# A helical minibinder on a Dyadobacter response regulator

The surface covered by the binder lay on a response regulator from an unclassified Dyadobacter, whose sequence here may represent a single domain. One side was a helix rich in acidic residues, with a phenylalanine partway along and an arginine at its far end. Beside it, a polar loop led into another helix that began with an isoleucine.

Target sequence: MMSKKFNCLLIDDDTDDHEFFLEALKRTYPEARCEFALDYPTAVSRLRNHSIDIPKYIFMDWSLPNTDLKESLKYLNTMDELKQSAIFILSGSMPPLTQQTLQELGIEKVLLKQNSIHDLSKELWGAIH

Starting binder, a 63-residue miniprotein: PPLTDANLTEPQQKLLRMIDVGGYSPSPEARRLGVRYYADFKEGKFNNSAEMQRAVDEIRRAA

Predicted complex (target, then binder):
Amino acid sequence: MMSKKFNCLLIDDDTDDHEFFLEALKRTYPEARCEFALDYPTAVSRLRNHSIDIPKYIFMDWSLPNTDLKESLKYLNTMDELKQSAIFILSGSMPPLTQQTLQELGIEKVLLKQNSIHDLSKELWGAIH
Amino acid sequence: PPLTDANLTEPQQKLLRMIDVGGYSPSPEARRLGVRYYADFKEGKFNNSAEMQRAVDEIRRAA
């Protein structure tokens, strides 16, 4: 198995889902590193002040509380540091987004969280590979 | 009726995810809890989201 080494960032307000995501990621990409942020403003602050490495992949939970997701994504797309980054939406169920809206927001793909580590690993493999 | 992925609430989905985390844990206690709570889930023993969250927390602490 070819090992890929990269950084990613998961923005999700639920630390239990951080653990689930990390287990799935490690099954497919054991050398990947993942940073976690509980909310969008914290994620942006860390990116802007360079307290985390620039991630190759950003996963944003669809159901972040107190967050205007469209405005948040528009702002992320203005950040020059993230020009080489791919942004994914991660959701428990398929959100009502058209392909046009995904393109306008700079979203690479919507990923389903799945209910098992195996299935999320397959989702991540399909999205990244 | 039996649950399907389309009928699961968000707390139920999270419980299933954490049960799976327990099953992959190096901790024998976390694995045992994962097995127990999966059986409880299939038997309809969780009455509300608070009960499910307590099971999630217990697995996390043991893991």

All structures and outcomes described here are computed predictions, and none was checked by experiment. Each step was compared with the baseline, the best design up to that point.

## Helix 1 across the target surface

The first step was L16→P in binder helix 1, and the predicted affinity fell sharply. Binder L16 had rested against target N115, whereas the proline variant could not be placed reliably on the target. Proline lacks a backbone amide hydrogen and fits poorly within a helix, so it may have distorted the segment that carried most of the interface.

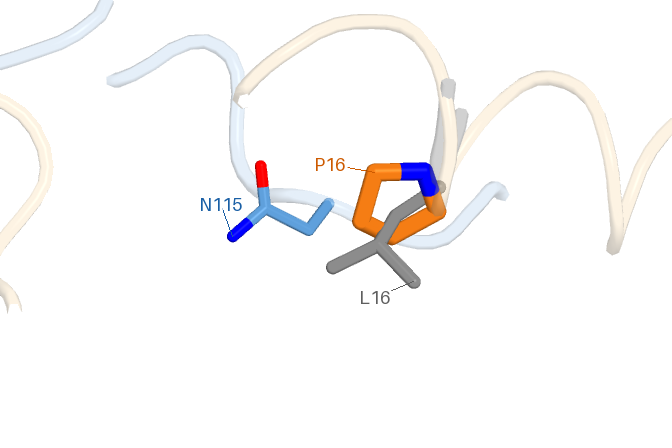
L16→P near target N115, with the variant overlaid on the earlier pose, the old side chain in gray, the new one in orange and the target in blue. The close-ups each come from a single predicted structure, whose polar contacts are dashed; the description keeps to bonds found in a majority of the models.

The next step combined K14→G with L16→H, and the computed binding was much weaker. Binder K14 had formed salt bridges with target D14 and D16, and binder L16 had touched target N115. No dependable binding mode emerged for the variant. Glycine removed a positive charge and tends to loosen helices, while histidine put a polar ring in place of leucine. Either could have been responsible.

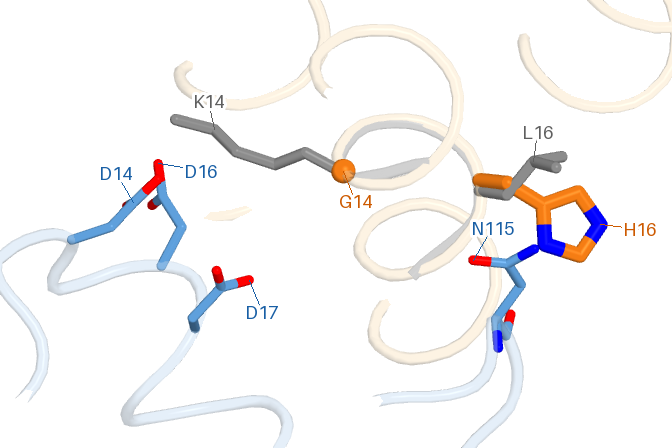
K14→G and L16→H overlaid on the earlier pose, with target D14, D16, D17 and N115.

When Y24→I was modeled, the complex was destabilized. Binder Y24 had hydrogen-bonded to target R27 and lain against both R27 and I117; with isoleucine, the binder's position became uncertain. A shorter, branched side chain probably could not cover the same span as the ring, and it had no hydroxyl to offer.

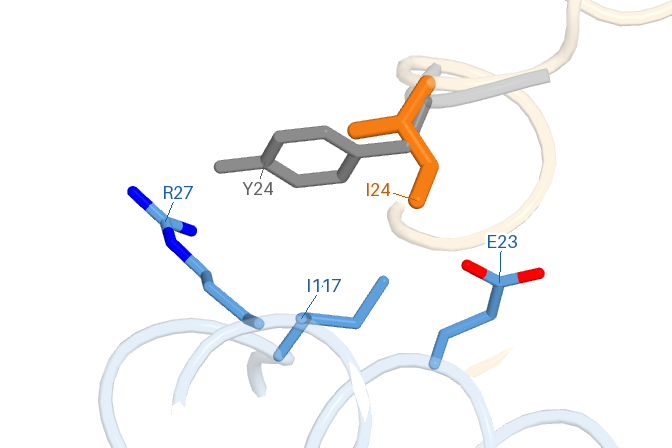
Y24→I with target E23, R27 and I117.

## Around target D16

Following V56→A and D57→N, both in binder helix 3, the complex showed improved predicted binding. Binder V56 had touched target D16, and binder D57 had held a negative charge near that same aspartate. A56 made no lasting contact, and the neutral N57 only grazed it. Meanwhile, binder K14 traded its salt bridge to target D16 for one to D17, coming near the positive target K113, and binder R17 settled against K113. Relief of repulsion between aspartates was a plausible explanation, although neither mutation was tried alone. Both entered the baseline.

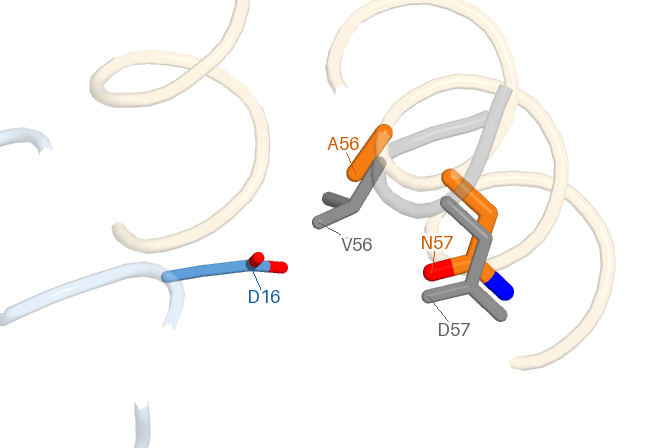
V56→A and D57→N with target D16.

For the M18→R variant, the predicted affinity rose substantially. Binder M18 had simply leaned on target D16. Arginine preserved that contact and added a salt bridge, and elsewhere binder D5 gained a hydrogen bond to target N115. Arginine seemed well suited here because it retained a long, flexible chain while giving the target carboxylate a charged partner. R18 was carried forward.

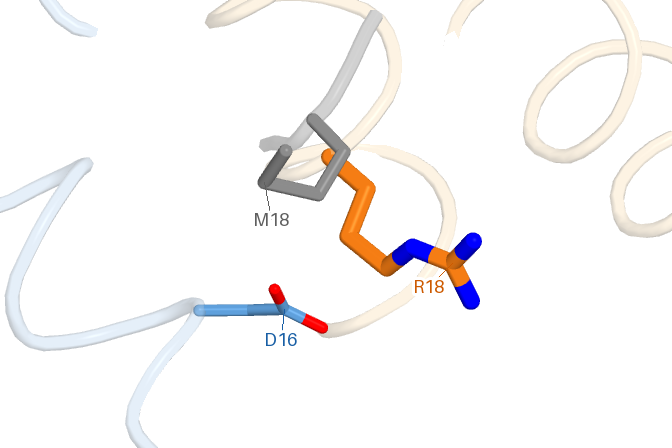
M18→R with target D16.

## The two flanks of helix 1

With V21→A and Y24→N together, the computed binding was weaker. In this baseline, binder V21 sat against target E19, F20 and I117, and binder Y24 against E23, R27 and I117. Alanine only brushed F20 and I117. Asparagine hydrogen-bonded to R27 and still touched I117, but no longer covered E23. Binder D5 also lost its bond to target N115, and binder R17 its contact with K113. The new hydrogen bond apparently did not make up for shrinking both side chains, so the baseline stood.

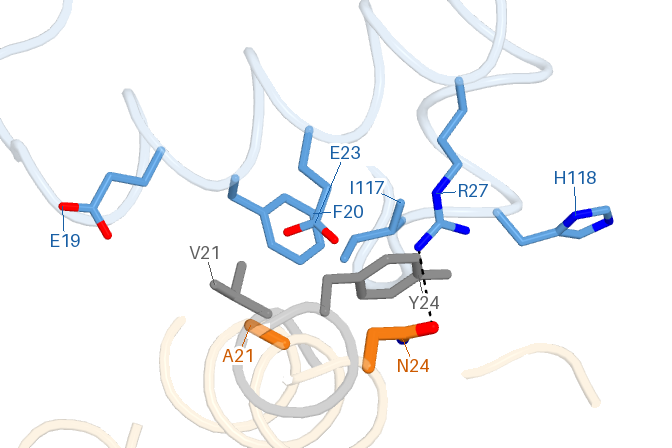
V21→A and Y24→N with target E19, F20, E23, R27, I117 and H118.

When Y24→R was modeled, the complex was strongly destabilized. The arginine still reached target I117, but it gave up the tyrosine's packing against E23 and R27 and brought a positive charge close to R27. Repulsion probably compounded the loss of the ring. Across the replacements tried so far, neither a branched hydrocarbon, an amide nor a long cation had matched tyrosine.

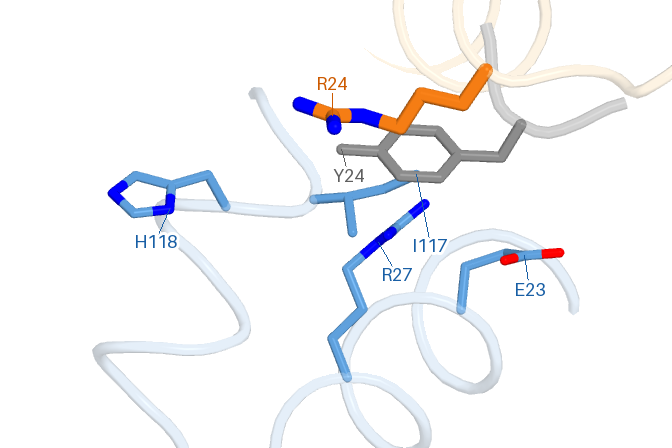
Y24→R with target E23, R27, I117 and H118.

Following K14→D and D20→I, predicted binding was severely impaired. Binder K14 had paired with target D14 and D17, while binder D20 had lain against target S116 and hydrogen-bonded to the backbone of I117. The variant had no trustworthy docked arrangement. The first mutation would put a negative charge among aspartates, and the second removed a carboxylate able to accept a backbone hydrogen bond. Their effects could not be separated.

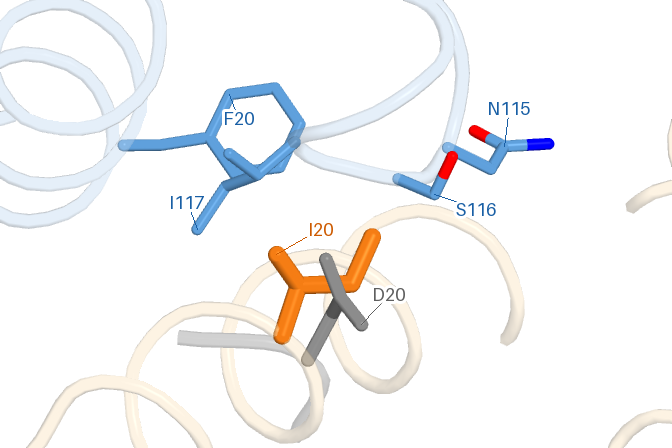
D20→I overlaid on the earlier pose, with target F20, N115, S116 and I117.

For the variant carrying Q13→S and K14→Y, the predicted affinity dropped steeply. Binder Q13 had touched target N115, and binder K14 had supplied the salt bridges to target D14 and D17. How the variant sat on the target was unresolved. Serine may have been too short, and tyrosine could not replace the charge. Every replacement of K14 had fared badly, but always alongside another mutation, so its importance remained an inference.

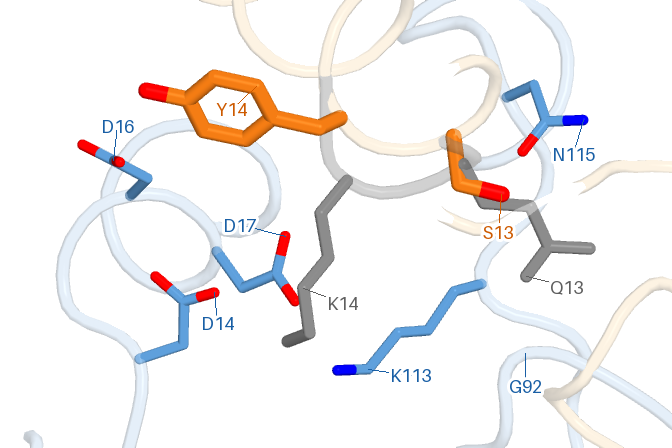
Q13→S and K14→Y overlaid on the earlier pose, with target D14, D16, D17, G92, K113 and N115.

## The target loops and the nearby acidic patch

For Q13→K with K42→E, the computation gave tighter binding. Binder K13 kept the glutamine's contact with target N115 and added a hydrogen bond to the backbone of target G92. Binder E10 now lay against G92 and hydrogen-bonded to target S93, while binder Y38 bonded to the backbone of N115. Position 42, in helix 2, had no persistent target contact before or after. Lysine's reach toward a backbone carbonyl offered the more direct explanation, but an indirect contribution from E42 could not be excluded. Both mutations joined the baseline.

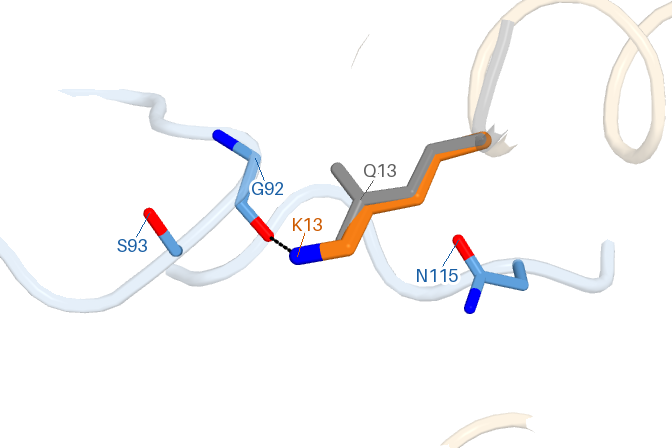
Q13→K with target G92, S93 and N115.

When Y38→L was modeled in binder helix 2, the complex was markedly destabilized. The tyrosine had rested on target S116 and hydrogen-bonded to the backbone of N115, whereas leucine made no sustained contact. The bonds from binder D5 to target N115 and from binder E10 to target S93 vanished too. Tyrosine's length and hydroxyl may therefore have helped seat the binder against both loops.

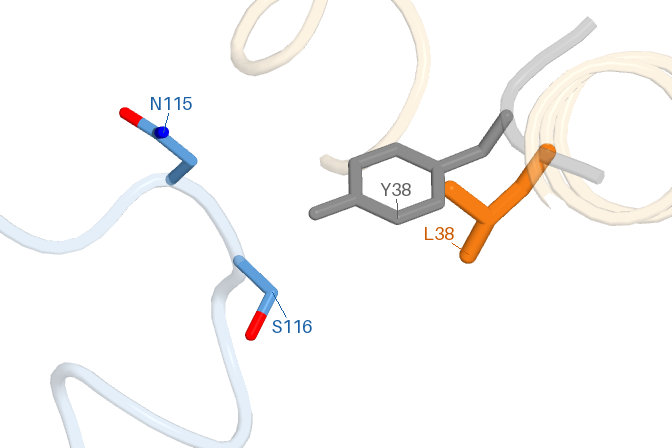
Y38→L with target N115 and S116.

Following R18→E, the complex showed much poorer predicted binding. Binder R18 had both touched target D16 and formed a salt bridge with it, and the glutamate variant could not be docked with any certainty. The series at this position suggested a simple electrostatic preference: beside the target aspartate, positive arginine was favored over neutral methionine, and negative glutamate was poorly tolerated.

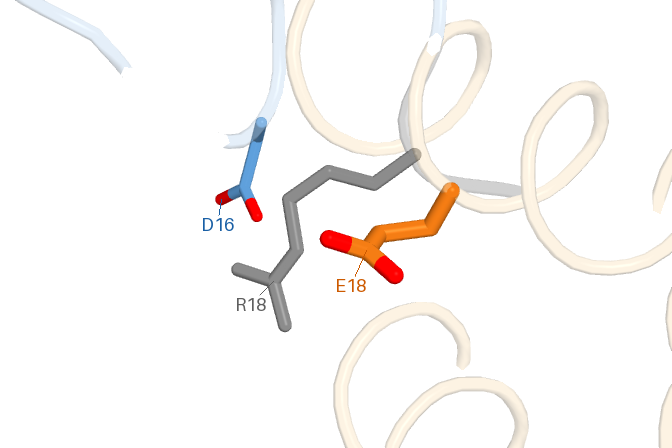
R18→E overlaid on the earlier pose, with target D16.

For the E10→K variant, the predicted affinity declined. Binder E10 had contacted target G92 and hydrogen-bonded to S93. Lysine did neither and only skimmed target S63, and the bond between binder D5 and target N115 was lost. A carboxylate can accept a hydrogen bond from serine and a lysine ammonium group cannot, which might explain the difference.

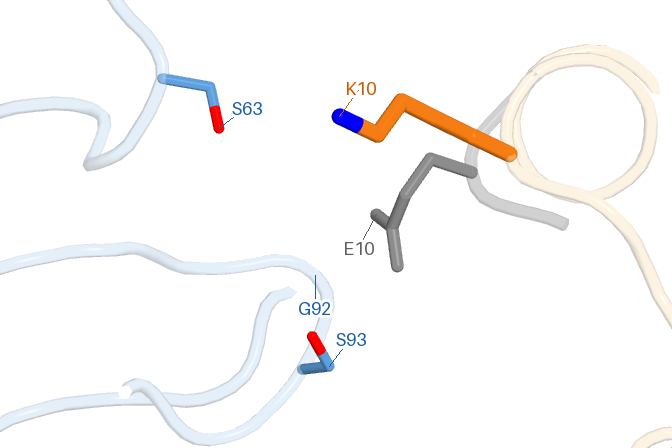
E10→K with target S63, G92 and S93.

## The ends of the contact strip

The computed result for D20→A with Y24→D was far weaker binding. Binder D20 had engaged target S116 and the I117 backbone, and binder Y24 had spread across target E23, R27 and I117. No credible placement was found for the variant. Alanine could not supply the side-chain hydrogen bond, while aspartate at position 24 lacked the ring and might have been repelled by target E23. The loss could not be assigned to either alone.

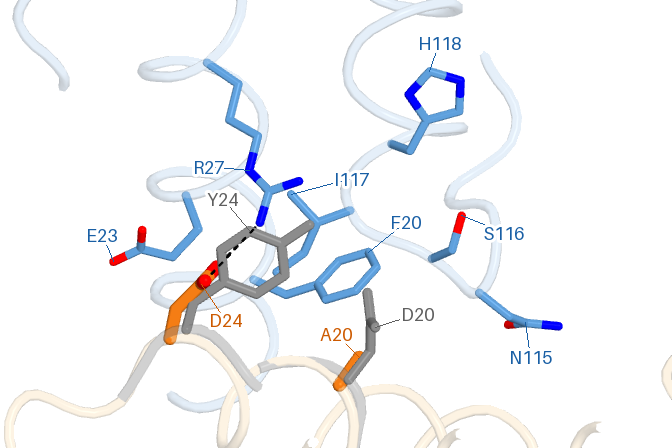
D20→A and Y24→D with target F20, E23, R27, N115, S116, I117 and H118.

When E10→H and V21→R were modeled together, the complex was greatly destabilized. Histidine kept neither of binder E10's contacts with target G92 and S93. Binder V21 had touched target E19 and F20; arginine formed a salt bridge with E19 and reached I117, but left F20. Although binder R17 gained a hydrogen bond to target N115, binder K13 lost its bond to target G92, and binder K14 moved away from target D17 and K113. An attractive local charge pair thus came with losses farther along the helix, perhaps because the binder had shifted.

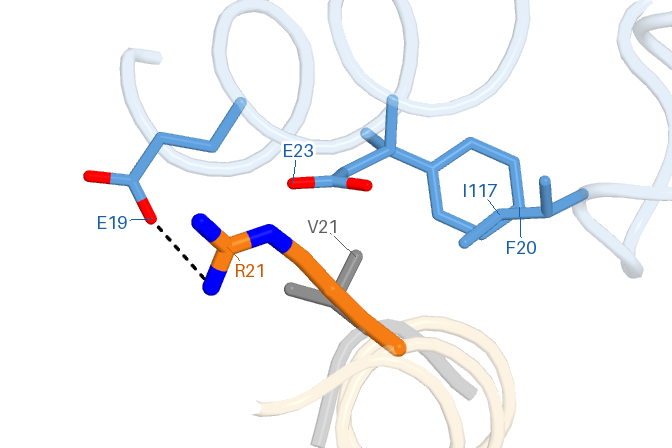
V21→R with target E19, F20, E23 and I117.

Following E10→D, predicted binding was essentially unchanged, and the baseline kept its glutamate. The shorter aspartate no longer lay against target G92 but preserved the hydrogen bond to S93. Taken with the lysine and histidine variants, this suggested that the carboxylate mattered more than the length of the chain carrying it.

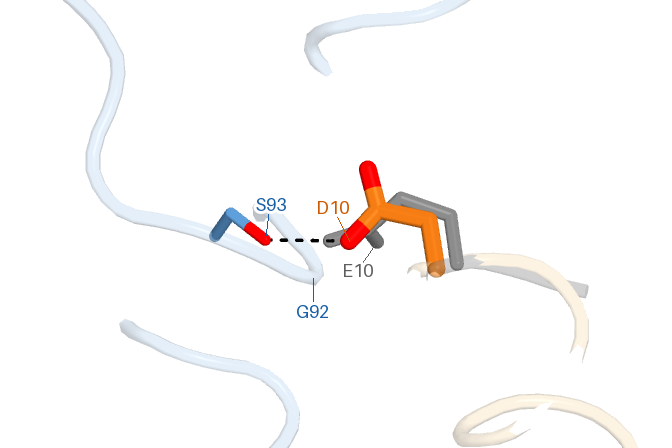
E10→D with target G92 and S93.

For the D20→W and Y38→H variant, the predicted affinity fell a long way. Binder D20 and Y38 had both rested on target S116 while bonding to the backbone at I117 and N115, respectively. The variant's binding mode was indeterminate. Tryptophan may have been too bulky and could not stand in for the carboxylate, and histidine may have fallen short of tyrosine's reach. As in the earlier changes to D20, a second mutation obscured its share.

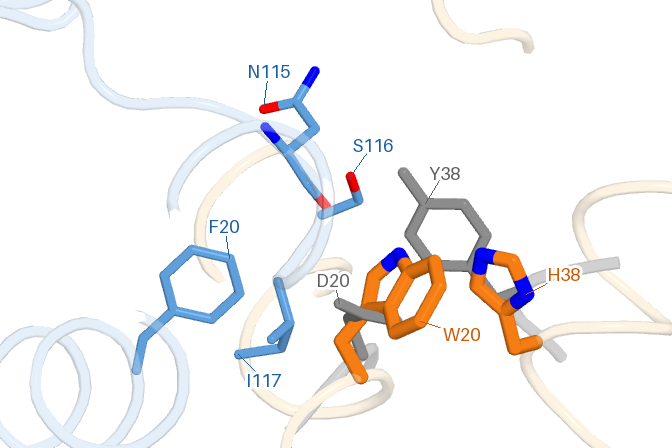
D20→W and Y38→H with target F20, N115, S116 and I117.

## The interface as a whole

The best design overall carried Q13→K, M18→R, K42→E, V56→A and D57→N. It was predicted to bind far better than the starting binder, and its interface was modeled with confidence.

Final binder: PPLTDANLTEPQKKLLRRIDVGGYSPSPEARRLGVRYYADFEEGKFNNSAEMQRAANEIRRAA

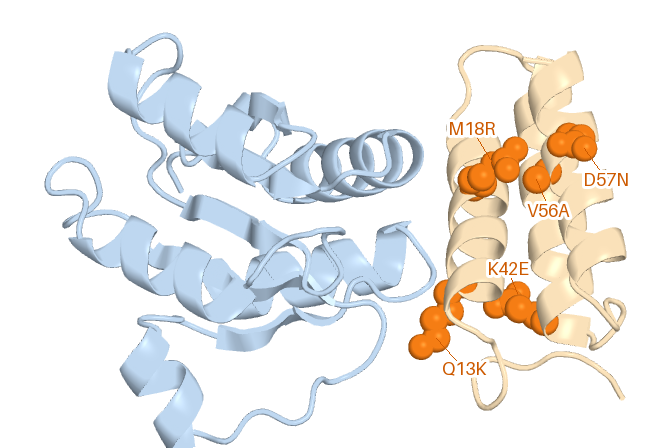
The final complex, with the target in pale blue, the binder in pale orange and the side chains that differ from the start as orange spheres.

The predictions favored positive side chains facing the target's acidic patch: binder R18 at D16, K14 at D14 and D17, and R17 at D17. The evidence was clearest for position 18, while R17 was never varied. Along the target loops they favored hydrogen-bonding groups with suitable reach, namely a carboxylate at binder position 10 for S93, K13 for the G92 backbone, Y38 for the N115 backbone and D20 for the I117 backbone. Support for K13 and D20 came only from paired mutations.

Packing completed the preferred interface, with binder L16 against target N115, a compact V21 against E19 and F20, and the ring of Y24 across E23, R27 and I117. The predictions disfavored negative charge near target D16, positive charge beside target R27, proline within binder helix 1, and replacement of the tyrosine at either position 24 or 38.